The target was a bacterial DUF1573 domain-containing protein.

Target sequence: MRNALIACALIIGLQTGPEMQLVPPKLELHADSAGFAQGRVKVLNRGGEPLQLRKVVPSCKCAAATVLTNPIYPLEVGEILVHINTRDWRDSISTVELEIESNAAPTRYVVTVHRRR

Starting nanobody, numbered sequentially along the chain: QVQLVESGGGLVQAGDSLTLSCAASGRTSSIFAMGWFRQHPGKEREFVASINLRKGSAYYADSVKGRFTISRDDVKNMVYLQMNSLKPEDTAVYYCAAAARSWRGGTLVIDLYWGQGTQVTVSS

Folding the sequences together gives this model.
């Protein structure tokens, strides 16, 4: 009885809603000679409802993200453009996390940036 | 396991219509969304249309909206793409895709399946 109720709740919760899959699962970037890095993240909607990206919140002021595709329809692939300024960084490698807020479950995404010295 | 087979591609002239079909077999009761994608020579695969099989809601890329219609036949496990007012830029290999649910060890997993593609060529 308990397992059947849990299974029903899981099926209802995942049956038709949006589901985000990020490709690549984490991003590796290399800063250019001026200290800037840029990259793109593909966002696959594996769900049955349109995925609405509301906000992408970087873990530091050094990063910005631009949603290039919104909404992302079922089975469609969208893109997020990521810009990172490493000029004030002391380390030659560091990470930035992006919190991707949407009508799906919140998702954290890791970007690792390598600086040339 | 889900298998998808596309059919209905061919060579047509600009302004013509064409209907693509996608037959699903295997564990078809687990499919909850199906769609059509296309790949132009030398380009990445792009979204064309999709349908939520539970709600019947259909969605279209802007480039085909008003010209293409996705529909389904749940009894036959078929999804169709009606393509009207075809243009040379619609020339591509068209792929059927499906999202299906399965249970693995009490965990719900979503798998994606692709057909092998059918060529549509629209001459000017």
């Amino acid at each position: 009885m308990r397992n059947a109720l849990i299974a029903c709740a899981l099926i209802i919760g995942l049956q038709t809603g949006p589901e985000m899959q990020l490709v690549p699962p984490k991003l590796e970037l290399h800063a250019d000679s001026a200290g800037f890095a840029q990259g793109r993240v593909k966002v696959l909607n594996r769900g049955g409802e349109p995925l609405q990206l509301r906000k992408v919140v970087p873990s530091c002021k050094c990063a910005a993200a631009t949603v290039l595709t919104n909404p992302i329809y079922p089975l469609e692939v969208g893109e997020i453009l990521v810009h990172i300024n490493t000029r004030d960084w002391r380390d030659s490698i560091s990470t930035v996390e992006l919190e991707i807020e949407s009508n799906a479950a919140p998702t954290r995404y890791v970007v690792t940036v390598h600086r040339r010295r | 396991q889900v298998q998808l087979v596309e059919s209905g591609g061919g060579l047509v002239q600009a302004g013509d219509s064409l209907t693509l079909s996608c037959a699903a077999s295997g564990r078809t009761s687990s499919i909850f969304a199906m769609g059509w994608f296309r790949q132009h020579p030398g380009k990445e695969r792009e979204f064309v249309a999709s349908i939520n099989l539970r709600k019947g809601s259909a969605y279209y890329a802007d480039s085909v909206k008003g010209r293409f219609t996705i529909s389904r036949d749940d009894v036959k496990n078929m999804v169709y793409l009606q393509m009207n007012s075809l243009k040379p830029e619609d020339t591509a290999v068209y792929y059927c895709a499906a999202a299906a649910r399965s249970w693995r060890g009490g965990t719900l997993v979503i798998d994606l399946y692709w057909g092998q593609g059918t060529q549509v060529t629209v001459s000017s």

All structures and binding outcomes described here were predicted by a model rather than measured.

## Variant 1: Ser50Arg/Asn52Tyr

In the binder's CDR2, Ser50 lay against target Pro74 and hydrogen-bonded to its backbone, while Asn52 bonded to Glu49 and the Gly48 backbone. With both replaced, the model rated binding less likely than for the starting design. It could not place the binder reliably, perhaps because bulky side chains disrupted those short polar links, though either substitution could have been responsible.

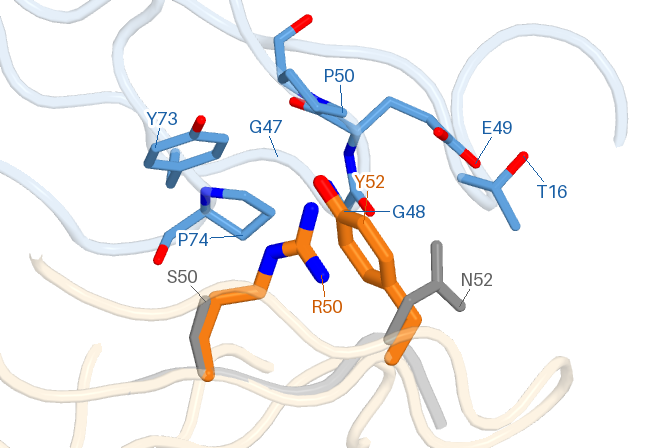
Ser50Arg/Asn52Tyr overlaid on the earlier pose near Gly48, Glu49 and Pro74, with old side chains gray, new ones orange and target residues blue. The close-ups each come from a single predicted structure, whose polar contacts are dashed; the text goes by what most predictions agree on, which may be fewer bonds.

## Variant 2: Tyr59His

Tyr59, also in CDR2, rested on target Pro50, Tyr73 and Pro74. Histidine made the design less likely to bind, by the model, and no dependable pose emerged. Prolines stack well against aromatic faces, and the smaller, more polar ring probably covered this patch poorly.

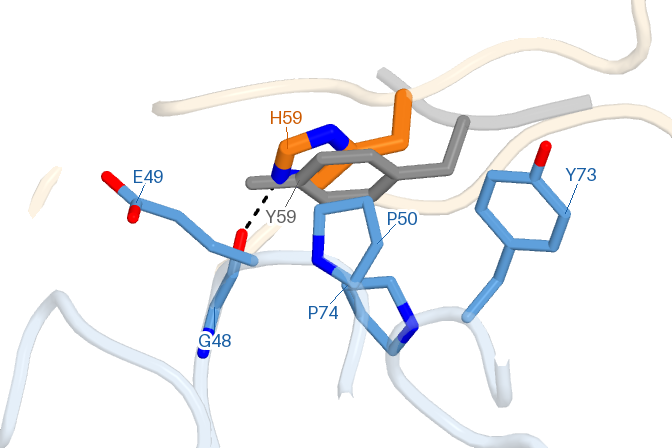
Tyr59His beside target Pro50, Tyr73 and Pro74.

## Variant 3: Arg54Phe/Ala98Tyr

Arg54 in CDR2 grazed target Gln15 and Thr16, and Ala98 in CDR3 grazed Leu75. The predicted chance of binding was about unchanged, so the starting design remained the running best. Phe54 settled on Thr16 and nearby binder residues gained contacts, but Tyr98 found no lasting partner. Extra contact evidently did not guarantee improvement.

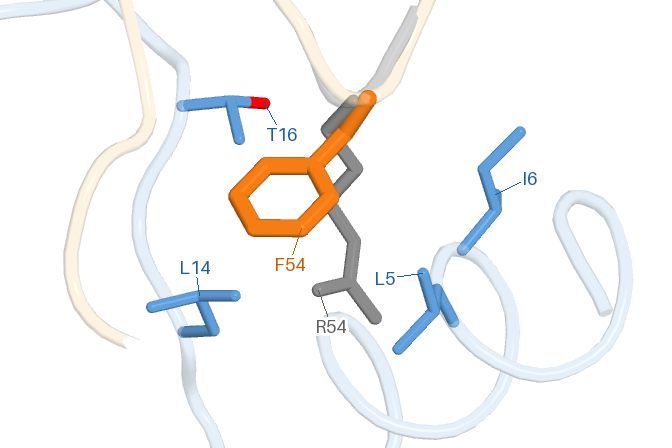
Arg54Phe near target Leu14 and Thr16, with the old binder overlaid on the new pose.

## Variant 4: Tyr59Gln

Glutamine replaced the binder ring that covered target Pro50, Tyr73 and Pro74. Binding became less likely in the model, and the pose was uncertain. A flexible amide can form hydrogen bonds, but presumably offered too little flat, nonpolar surface.

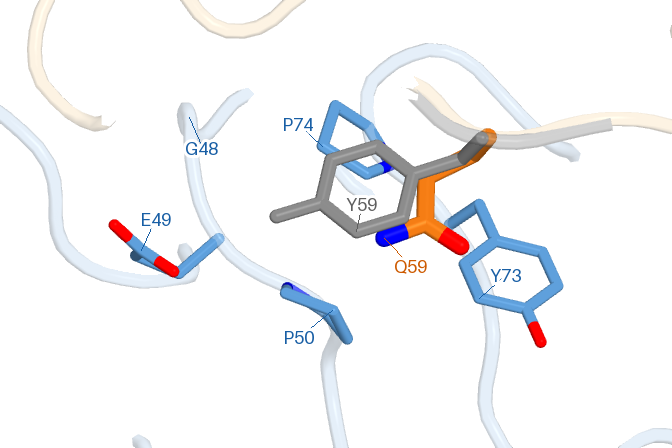
Tyr59Gln overlaid on the earlier pose near Pro50, Tyr73 and Pro74.

## Variant 5: Tyr59Ser

Serine kept a hydroxyl at binder position 59 but removed the ring lying on the target's prolines and Tyr73. The model judged this variant less likely to bind and found no convincing placement. A hydroxyl so close to the backbone apparently could not replace tyrosine's reach and surface.

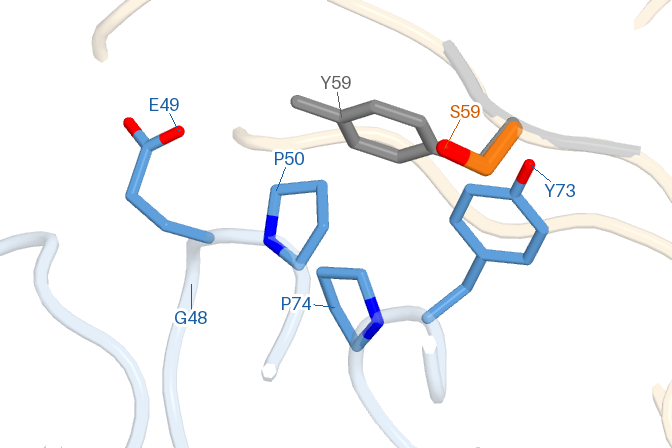
Tyr59Ser overlaid on the earlier pose beside Pro50, Tyr73 and Pro74.

## Variant 6: Trp103Tyr

Trp103 in CDR3 had no persistent contact with the target. Tyrosine left binding about as likely, by the model, and was not kept. It too stayed unengaged, which probably explained the indifference.

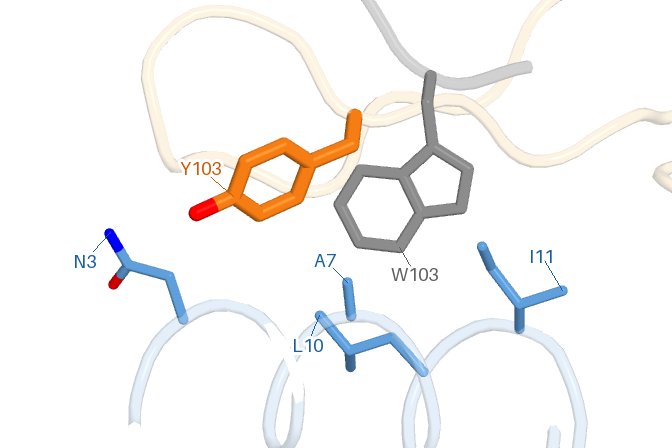
Trp103Tyr near target Asn3, Ala7, Leu10 and Ile11.

## Variant 7: Arg54Lys/Arg101Ser

The binder's Arg54 only brushed target Gln15 and Thr16, and Arg101 in CDR3 held no regular partner. This pair was more likely to bind, by the model, and became the running best. Lys54 leaned on Thr16, while Ser101 made no consistent contact. Shedding bulky arginines beside a largely hydrophobic target helix may have helped, but neither substitution was tested alone.

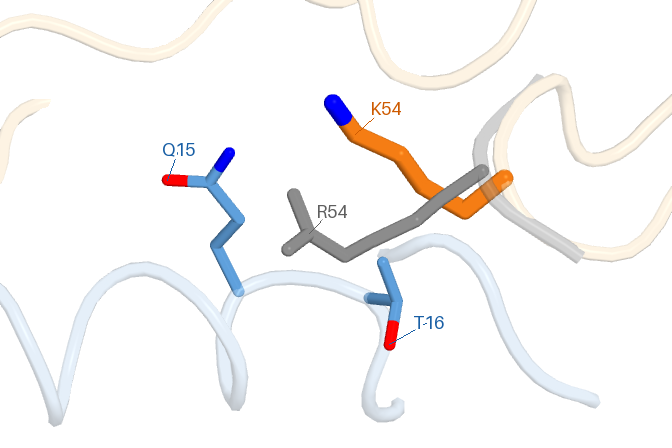
Arg54Lys beside target Gln15 and Thr16.

## Variant 8: Ala33Val

Ala33 in CDR1 did not reliably reach the target. Valine raised the predicted likelihood of binding and was carried forward. It met target Gly48 and Leu75, plausibly filling a small gap with its extra methyl groups. CDR2 also adjusted: Ser57 and Tyr59 engaged Glu49, while Ser50 lost its hydrogen bond to Pro74 and Tyr59 slipped off that proline.

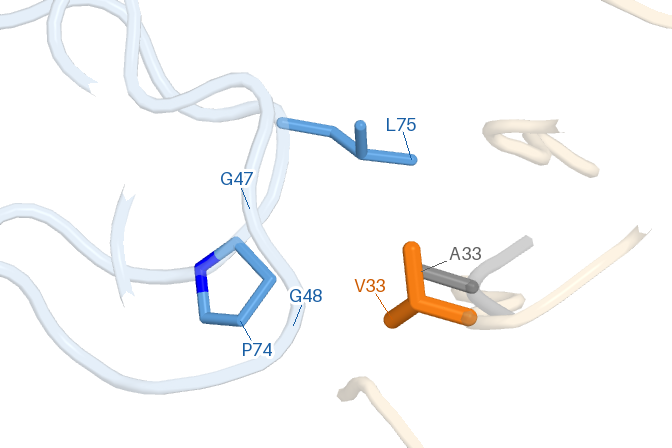
Ala33Val among target Gly47, Gly48, Pro74 and Leu75.

## Variant 9: Asn52Pro/Ser101Tyr

In the running best, Asn52 hydrogen-bonded to target Glu49 and the backbones of Thr16 and Gly48, and Ser101 was now modelled bonding to Gln15. Replacing both made binding far less likely in the model, with no trustworthy pose. Proline cannot donate hydrogen bonds and tyrosine may have crowded the helix, but their effects could not be separated.

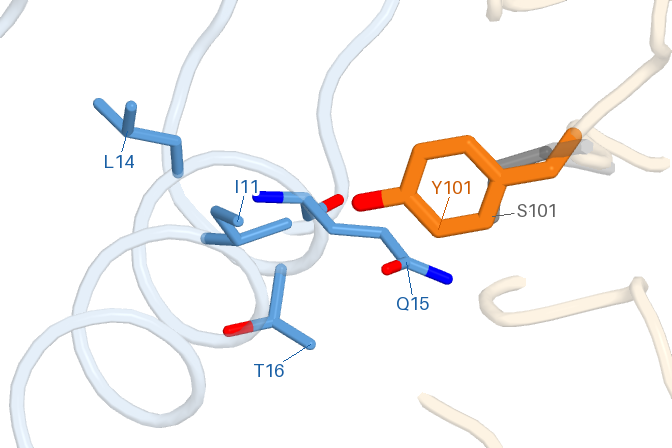
Ser101Tyr overlaid on the earlier pose near Ile11, Leu14, Gln15 and Thr16.

## Variant 10: Ser50Asp

The binder's Ser50 still sat against target Pro74. By the model, the aspartate variant was far less likely to bind, and its placement was unresolved. Burying a charge against a nonpolar ring would be costly, a plausible reason for the drop.

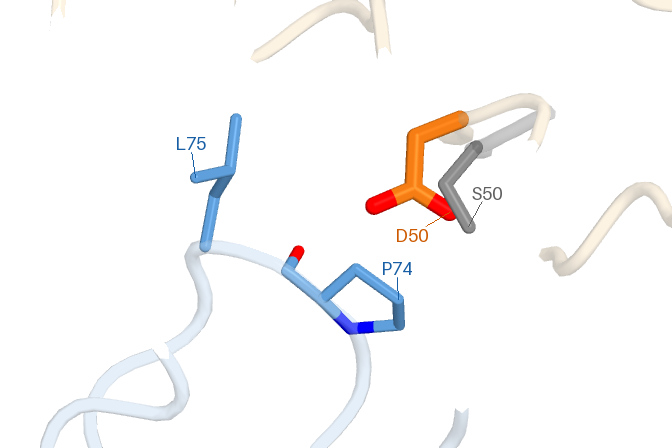
Ser50Asp beside target Pro74 and Leu75.

## Variant 11: Ser50Trp

Tryptophan next took the place of the serine against target Pro74. The predicted likelihood of binding fell steeply, and no reliable pose formed. Together with the arginine and aspartate variants, this suggested a tight space suited to a small, uncharged residue.

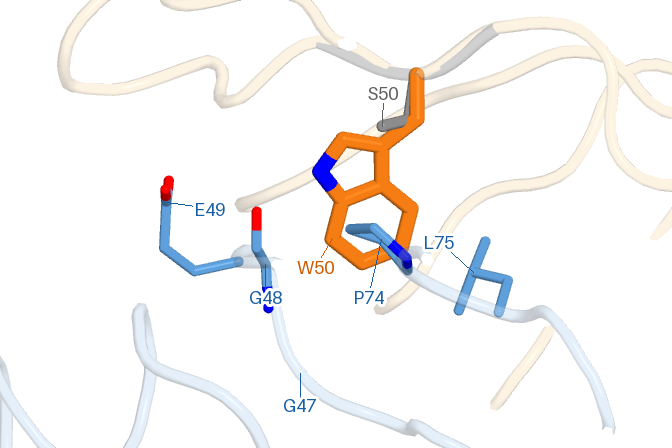
Ser50Trp overlaid on the earlier pose near Gly48, Pro74 and Leu75.

## Variant 12: Phe32Tyr

Phe32 in CDR1 lay against target Gln15, Gly47 and Gly48. The model found the tyrosine version more likely to bind, making it the running best. Tyr32 contacted Leu14, Gln15 and Gly47 and hydrogen-bonded to the Arg46 backbone, so the added hydroxyl probably anchored a ring that already fitted. The binder's Asn52 and Lys54 also engaged Gln15, and Trp103 reached Ala7.

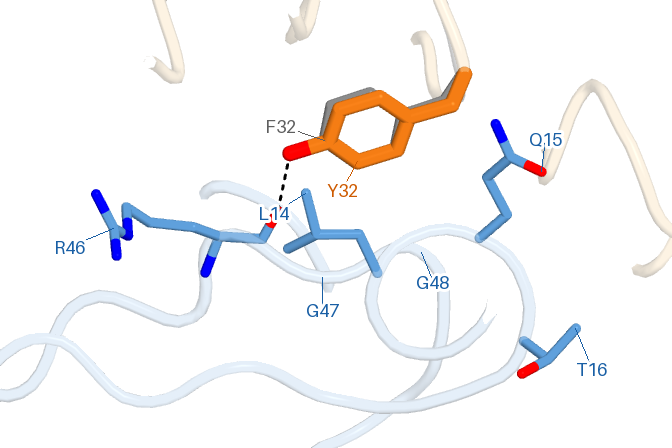
Phe32Tyr among target Leu14, Gln15, Arg46 and Gly47.

## Variant 13: Ser101Pro

The binder's Ser101 now just skimmed target Leu14. With proline, binding was about equally likely in the model, and the running best stood. Pro101 rested on Ile11, but binder Asn52 lost its bond to the Gly48 backbone, perhaps cancelling the gain.

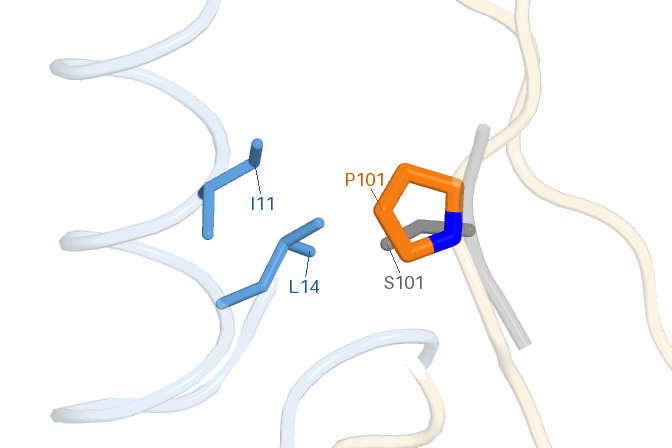
Ser101Pro near target Ile11 and Leu14.

## Variant 14: Gly106Tyr/Ile110Val/Leu112Ile

In CDR3, Gly106 had no stable target contact, Ile110 lay on target Leu14 and Arg46, and Leu112 met Leu44. Together the substitutions made binding more likely, by the model, and all were kept. Tyr106 only grazed Asn3, Val110 retained the old partners, and Ile112 added Leu75, which binder Ala99 also reached. A closer fit around the target's leucines was a plausible cause, though no single substitution could be credited.

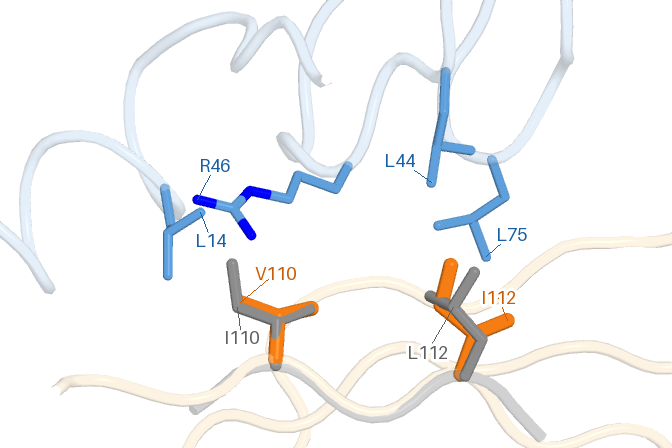
Ile110Val/Leu112Ile beside target Leu14, Leu44, Arg46 and Leu75.

## Variant 15: Tyr59Met/Ala99Trp

The binder's Tyr59 now hydrogen-bonded to target Glu49 and covered Pro50 and Tyr73, while Ala99 touched Leu75. The model considered this variant far less likely to bind and could not settle on a pose. Losing tyrosine's ring and hydroxyl fitted the earlier pattern at position 59, but tryptophan may also have overfilled the space by Leu75.

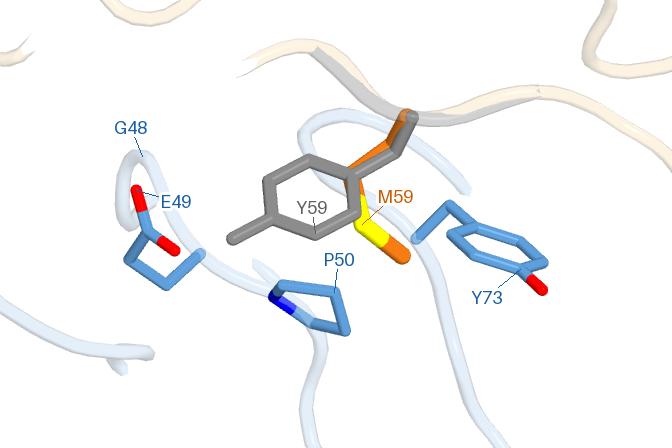
Tyr59Met overlaid on the earlier pose near Glu49, Pro50 and Tyr73.

## Variant 16: Ser101Pro

Proline was tried again on the newer running best, where Ser101 still skimmed target Leu14. This time the design was less likely to bind, by the model. Pro101 met Ile11 and Gln15, and binder Tyr32 gained Gln15, but Tyr32, Trp103 and Leu108 lost Leu14, Ala7 and Leu10, respectively. Proline's rigidity may have suited the altered CDR3 less well than the earlier one.

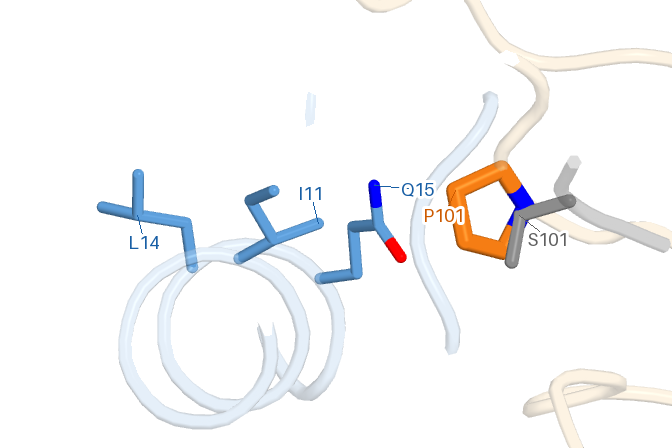
Ser101Pro beside target Ile11, Leu14 and Gln15.

## Variant 17: Ser57Arg

Ser57 in CDR2 hydrogen-bonded to target Glu49. Arginine left the design far less likely to bind, according to the model. Despite its complementary charge, it found no lasting partner, and the pose shifted. Binder Asn52 lost its bonds to Gln15 and Glu49, and Tyr32 left Leu14. The long side chain probably could not fit where serine had.

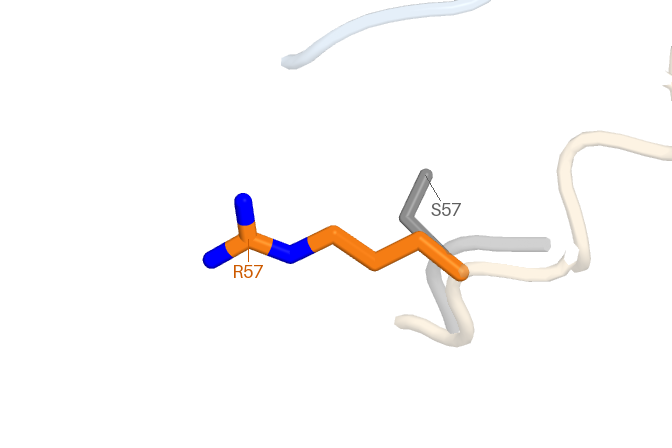
Ser57Arg, with the old binder overlaid on the new pose and no target residue close enough to draw.

## What the predictions favor

The overall best was variant 14, carrying Phe32Tyr/Ala33Val/Arg54Lys/Arg101Ser/Gly106Tyr/Ile110Val/Leu112Ile. By the model, it was far more likely to bind than the starting design, with a confidently placed interface.

Final sequence: QVQLVESGGGLVQAGDSLTLSCAASGRTSSIYVMGWFRQHPGKEREFVASINLKKGSAYYADSVKGRFTISRDDVKNMVYLQMNSLKPEDTAVYYCAAAASSWRGYTLVVDIYWGQGTQVTVSS

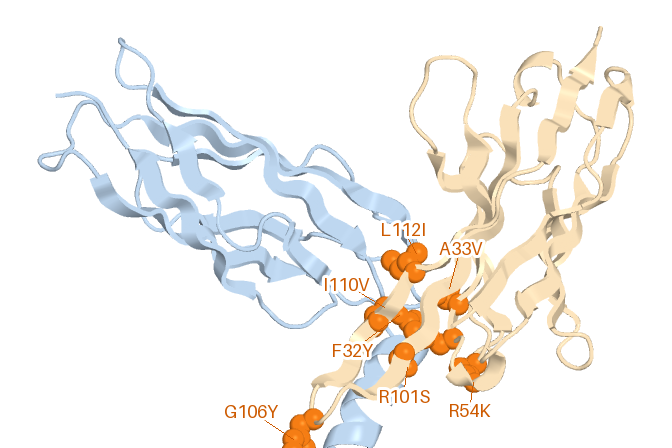
The final complex, with the target pale blue, the binder pale orange and side chains differing from the start as orange spheres.

The predictions favored a polar network around target Glu49, formed by binder Asn52, Ser57 and Tyr59, with a salt bridge from Lys55. Beside it, they favored tyrosine at position 59 over target Pro50 and Tyr73, and a small, neutral residue at 50 against Pro74. In CDR1, Tyr32 supplied both packing and a bond to the target's Arg46 backbone, while Val33 fitted against Gly48 and Leu75.

Hydrophobic residues carried most of the remainder. Framework Phe37 and Phe47, never varied, lay across target Tyr73, Leu75 and Glu76. In CDR3, Ala99 and Ile112 met Leu75, with Ile112 also on Leu44, while Trp103, Leu108 and Val110 followed the helix from Ala7 to Leu14.

The predictions argued against bulk or charge at binder position 50, arginine at 57, any tested replacement of Tyr59, and proline at 101 in the final CDR3. Replacing Asn52 and enlarging Ala99 also looked risky, although both were tested only in combinations. Overall, the model favored modest refinements of fit that preserved the CDR2 network.